The target is a SWIM-type domain-containing protein from Chloroflexota, possibly a single domain of it. Its site combines an exposed strand with neighboring helices.

Target sequence: MNSGLIGKIEKAHRYAQEPERIRINAVTATFNGDNSSYDLSLEGNTWKCDCHTHETFGDCQHVMAMQQLLRPMLSEDAQSSGTPGVSGAMDGASATPR

The starting design, a 79-residue minibinder, pairs its first strand with that strand and lays its first helix alongside.

Starting sequence: MSSSSASRKRITLQPRVTIPTDGKLTPDDVEARFEAAKERMQRFADERGLEAEIQPVPREAGVDDGDSVSLEFIMYFRL

Structure prediction before any mutation:
């Protein structure tokens, strides 16, 4: 057995368990829906999406899905950027005391 | 009933991972980082019940900032 191969496997295991060693700093992504697709990107901790919701409100469900999918590998800023308004959206009952 | 819809959304990702270095990576270091990134992304998919296919992106070699190297992947997820 090649001892170099064993060393590579052991090193890969250590890196995979240390989240700070592997960080995503940029992304391009495509959401493919049934009839349309949307392009997203992450650069400099800022998400962009070309869907109408993001263009209108500055955040969207597509960015939120990416943040959830990639969560352990994103910086804190990338995890929260582009969705602060949506994250602050109320759950309903306690937010409407009227 | 465990039926799945073929029309569910699919995500194609090309993440770029920047790994700090003190100058240069050996070929073994680069390969280990590729494997670690693949393993981590596969774990994310497994934990969420997502199907993933992860491949490295062929790009120009040597595009780095001196103190780091960037690795790119193509990943396909089905939601």
């Amino acid at each position: 057995m090649n001892s170099g191969l064993i060393g590579k496997i052991e090193k890969a295991h250590r890196y995979a368990q240390e989240p700070e060693r592997i960080r995503i700093n940029a992304v391009t992504a495509t959401f493919n829906g049934d009839n349309s697709s949307y392009d997203l990107s992450l650069e400099g901790n800022t998400w962009k999406c070309d869907c109408h919701t993001h263009e209108t409100f500055g955040d969207c469900q597509h960015v939120m899905a990416m943040q959830q999918l990639l969560r352990p590998m994103l910086s804190e800023d990338a995890q929260s950027s582009g969705t602060p308004g949506v994250s602050g959206a109320m759950d309903g009952a306690s937010a409407t005391p009227r | 009933m465990s039926s799945s819809s073929a029309s569910r959304k699919r995500i194609t990702l090309q993440p770029r991972v920047t790994i700090p270095t003190d100058g240069k990576l050996t070929p073994d270091d680069v390969e280990a980082r590729f494997e670690a990134a693949k393993e981590r992304m596969q774990r994310f998919a497994d934990e969420r019940g997502l199907e993933a296919e992860i491949q490295p992106v062929p790009r120009e070699a040597g595009v780095d900032d001196g103190d780091s190297v960037s690795l790119e992947f193509i990943m396909y997820f089905r939601l």

All structures here are computed rather than measured, so read every effect on binding as a prediction. Each candidate is built from, and compared with, the best design so far.

## Candidate 1: I19P

Q: Binder strand residue I19 grazes target R21. Is predicted binding up, down or flat after I19P?

A: Down, and the model cannot place the binder with confidence. Proline lacks a backbone NH and probably distorts the pairing strand.

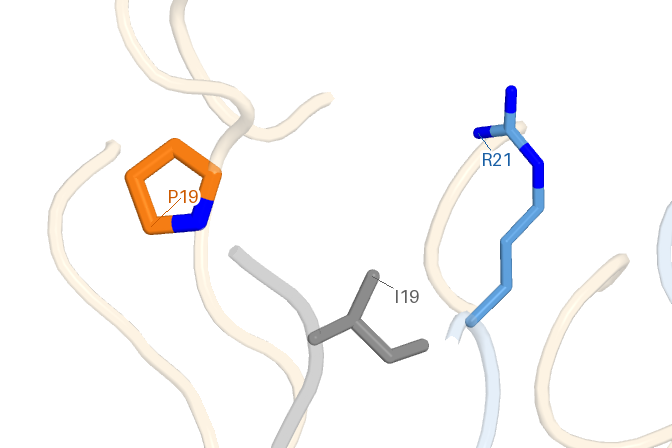
I19P beside target R21, overlaid on the earlier pose, with the old side chain gray, the new one orange and the target blue. Only one of the repeated predictions is pictured each time, with dashes for its possible hydrogen bonds; the discussion ignores those that don't recur across predictions.

## Candidate 2: R33Y

Q: Binder helix residue R33 rests on target Y15, near the like-charged R21. If you tried R33Y, what predicted outcome would you anticipate?

A: Essentially no change. Tyrosine keeps the Y15 contact and removes the repulsion, but binder A36 loses Y15, perhaps offsetting any benefit.

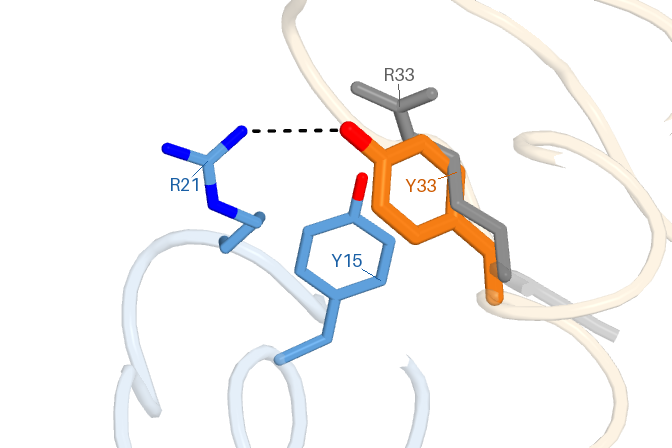
R33Y with target Y15 and R21.

## Candidate 3: P20R, F44A, R48N

Q: Binder strand residue P20 has no steady partner, while helix residues F44 and R48 touch target P72 and the Q68 backbone, respectively. Do these mutations strengthen, weaken or preserve predicted binding?

A: They strengthen it, and all three carry forward. R20 forms backbone hydrogen bonds with target R21, A44 meets L69, and N48 skims Q68 and L69. Replacing proline plausibly extends the strand pairing, though no mutation is tested alone.

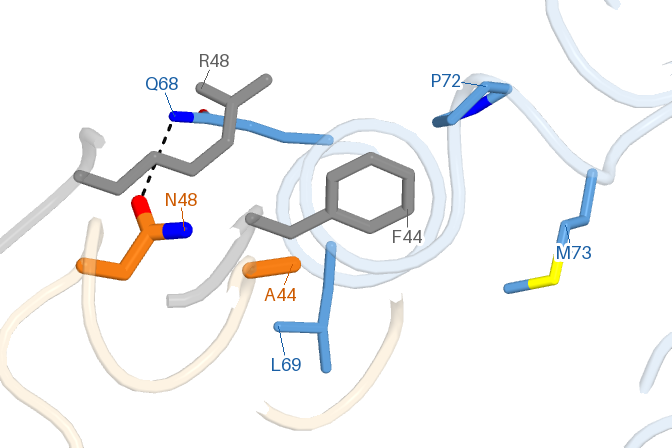
F44A and R48N with target Q68, L69, P72 and M73.

## Candidate 4: T21Y, M41L

Q: Binder loop residue T21 brushes target R21, and helix residue M41 lies against target L70 and M73. Is modelled binding up, down or flat after both mutations?

A: Flat. Tyrosine still only brushes R21, and leucine keeps just M73. Gains and losses elsewhere may cancel.

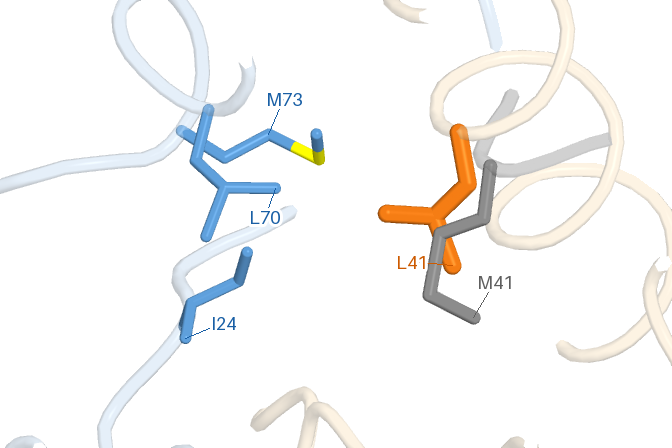
M41L with target I24, L70 and M73.

## Candidate 5: R33A

Q: Binder R33 now touches target Y15 and I22 and forms a salt bridge with E18, still close to R21. What would you expect of binding with R33A?

A: A predicted improvement, which carries forward. Alanine hardly reaches Y15, but binder I19 gains target R21, T21 gains Y15, and D22 pairs with R14. Since tyrosine did not help earlier, making room may matter beyond removing the charge.

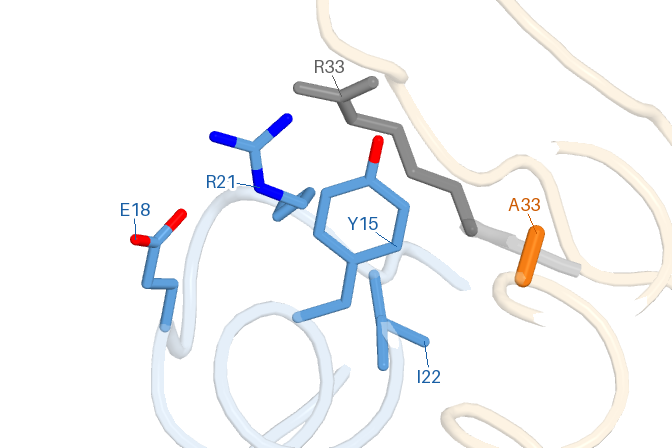
R33A with target Y15, E18, R21 and I22.

## Candidate 6: R20K, D22T, E31T

Q: Binder R20 bonds to and leans on target R21. Loop residue D22 pairs with target R14 and R21 and touches Y15, while helix residue E31 pairs with target K8. Does this trio strengthen, weaken or preserve binding?

A: It weakens it, by the computed estimate. K20 keeps the backbone bonds, but neutral threonines cannot hold the salt bridges, the likeliest cost.

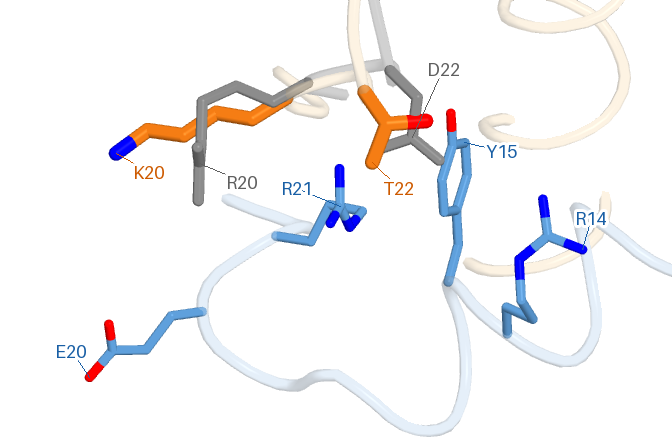
R20K and D22T with target R14, Y15, E20 and R21.

## Candidate 7: Q14N

Q: Binder strand residue Q14 pairs backbones with target T28. Is predicted binding up, down or flat after Q14N?

A: Flat. Asparagine keeps the pairing, which presumably needs little from the side chain.

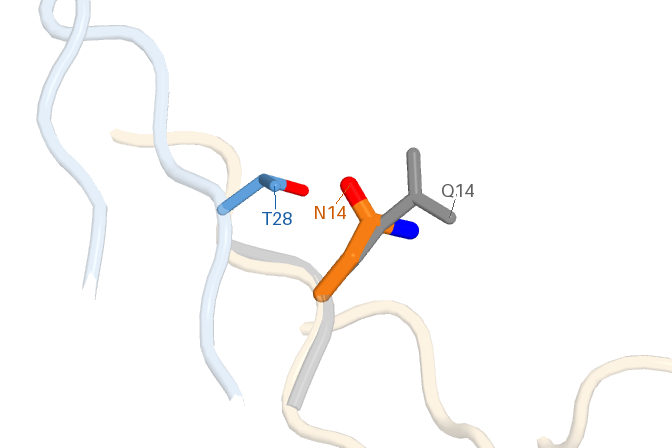
Q14N with target T28.

## Candidate 8: R16L, A32T

Q: Binder R16 pairs backbones with target N25 and A26 and rests on A26, while helix residue A32 touches target K11 and A12. What would you expect the model to show for these two?

A: Essentially no change. Leucine reproduces arginine's contacts, suggesting that charge matters little there. Threonine adds target Y15 without evident net benefit.

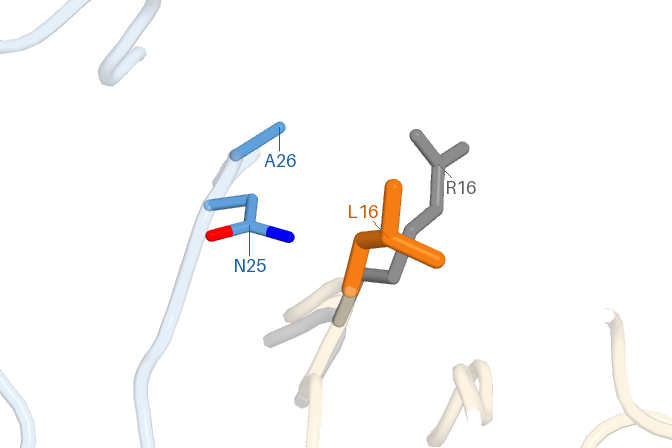
R16L with target N25 and A26.

## Candidate 9: R20T, D29Q, E31Q

Q: Binder R20 holds target R21, and helix residues D29 and E31 form salt bridges with target K11 and K8. Does this set strengthen, weaken or preserve predicted binding?

A: It weakens it greatly. T20 keeps the backbone bonds, but Q29 only grazes K11, Q31 has no lasting contact, and binder D22 loses target R14. Lost charge pairing is the likely cause, although the effects cannot be separated.

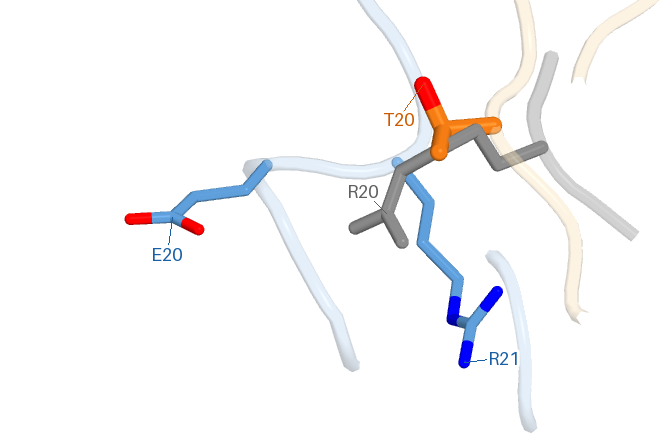
R20T with target E20 and R21.

## Candidate 10: T12V, A32Y

Q: Binder T12 pairs backbones with target T30, and A32 sits against target K11 and A12. Is computed binding up, down or flat after these mutations?

A: Flat. Valine, well suited to strands, keeps the pairing. Tyrosine exchanges A12 for target K8, so its bulk seems merely to shift the packing.

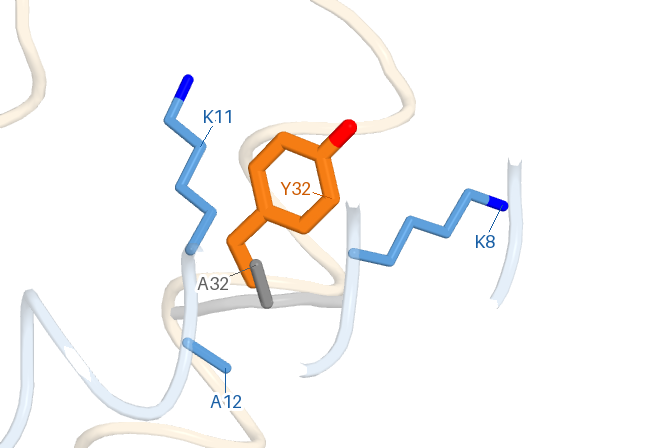
A32Y with target K8, K11 and A12.

## Candidate 11: T21G

Q: Binder T21 rests on target Y15. If you tried T21G, what prediction would you anticipate?

A: Essentially no change. Glycine's backbone bonds to target R21, and binder I19 picks up Y15 as D22 loses it, apparently an even trade.

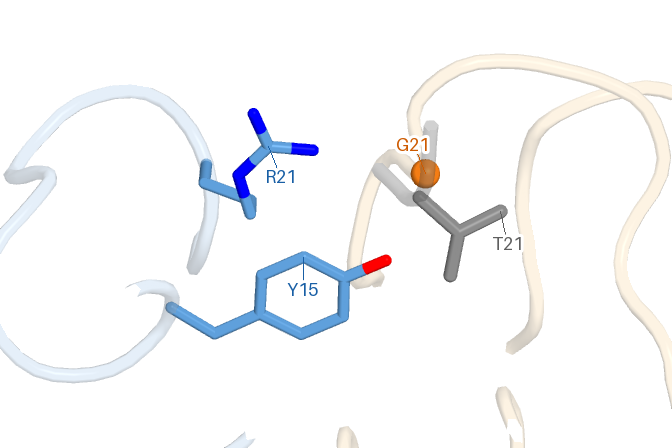
T21G with target Y15 and R21.

## Candidate 12: R20E, D22W, A36F

Q: Binder R20 holds target R21, D22 engages target R14, Y15 and R21, and helix residue A36 nestles against target A12, Y15 and A16. Do these mutations strengthen, weaken or preserve binding?

A: They weaken it, in the prediction. E20 adds a salt bridge with target R23, W22 spreads over R14, Y15, E18 and R21, and F36 reaches A16, P19 and I22. These gains may not repay losing D22's salt bridges and A36's close fit.

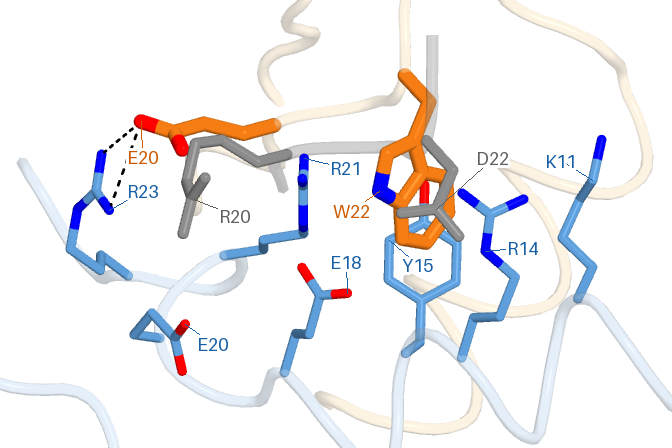
D22W and R20E with target K11, R14, Y15, E18, E20, R21 and R23.

## Candidate 13: R43M

Q: Binder helix residue R43 just reaches target A16. Is predicted binding up, down or flat after R43M?

A: Flat. Methionine finds no steady partner, and there was probably little to lose.

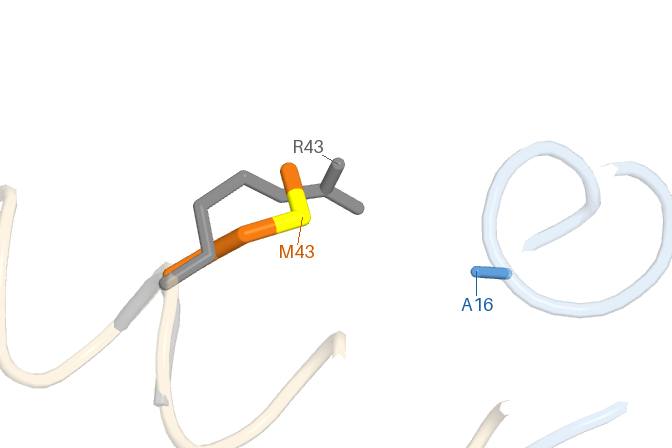
R43M with target A16.

## Candidate 14: A32V, F77V

Q: Binder A32 touches target K11 and A12, and F77, on the third strand, lies against target L69. What modelled outcome would you anticipate for this pair?

A: A large improvement, and both carry forward. V32 contacts target K8, K11, A12 and Y15, while V77 scarcely meets L69. Compact, nonpolar valine may fit position 32 better than threonine or tyrosine, but F77V could also be responsible.

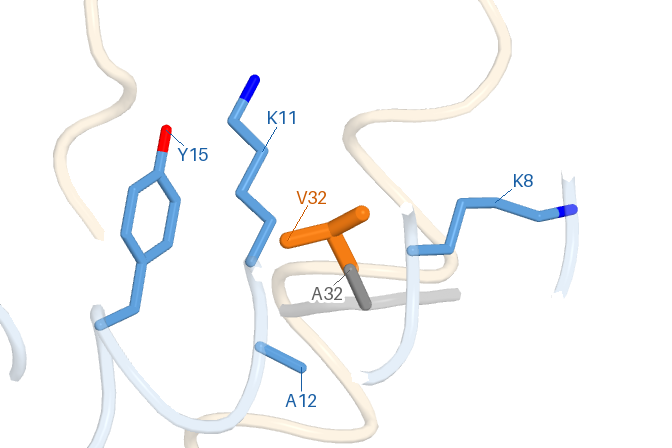
A32V with target K8, K11, A12 and Y15.

## Candidate 15: E35Y, R40Y

Q: On the binder helix, E35 skims target A12, and R40 lies across target A16, I22, P72 and M73. Do two tyrosines strengthen, weaken or preserve predicted binding?

A: They weaken it. Y35 still only skims A12, and Y40 keeps arginine's partners and adds P19, although binder P15 loses target I24. The contacts do not clearly explain the decline.

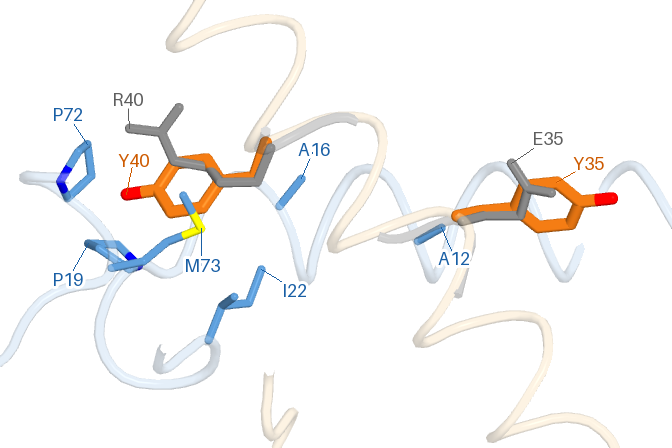
R40Y and E35Y with target A12, A16, P19, I22, P72 and M73.

## Candidate 16: L13I, E31D, R40E

Q: Binder strand residue L13 touches target V27, A29 and M66, E31 pairs with target K8, and R40 spans target A16, I22, P72 and M73. Is computed binding up, down or flat after all three mutations?

A: Down. D31 keeps the salt bridge, but I13 loses V27 and E40 retains only M73. Thinner packing is a plausible reason.

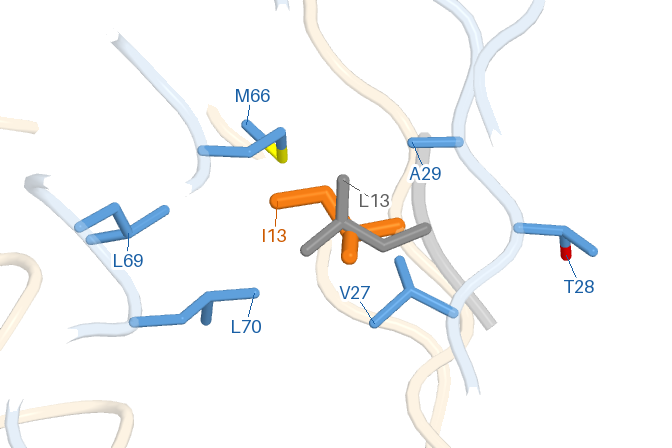
L13I with target V27, T28, A29, M66, L69 and L70.

## What this target wants

Candidate 14 is the overall best. It carries P20R, A32V, R33A, F44A, R48N and F77V, has a confidently modelled interface, and is predicted to bind far better than the start.

Final sequence: MSSSSASRKRITLQPRVTIRTDGKLTPDDVEVAFEAAKERMQRAADENGLEAEIQPVPREAGVDDGDSVSLEFIMYVRL

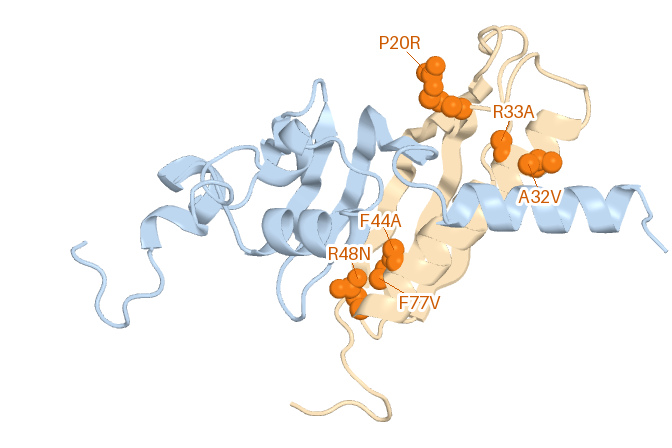
The final complex, with the target pale blue, the binder pale orange and the changed side chains as orange spheres.

The predictions favor a binder strand that pairs through its backbone at the even positions from 10 to 20. Positions 12, 14 and 16 tolerate the substitutions tried, while nonpolar I11 and L13 cover target F31, V27, A29 and M66. They also favor acidic residues at binder 22, 29 and 31, facing target R14, R21, K11 and K8.

On the binder helix, the preferred pattern is valine at 32, alanine at 33 and 36 near target Y15, and a long arginine at 40 reaching toward target P72 and M73. Apart from position 33, these preferences come from combined mutations and are less certain.

The models argue against proline at binder 19 and probably 20, against neutralizing the acidic positions, and against adding aromatic bulk simply to gain contacts.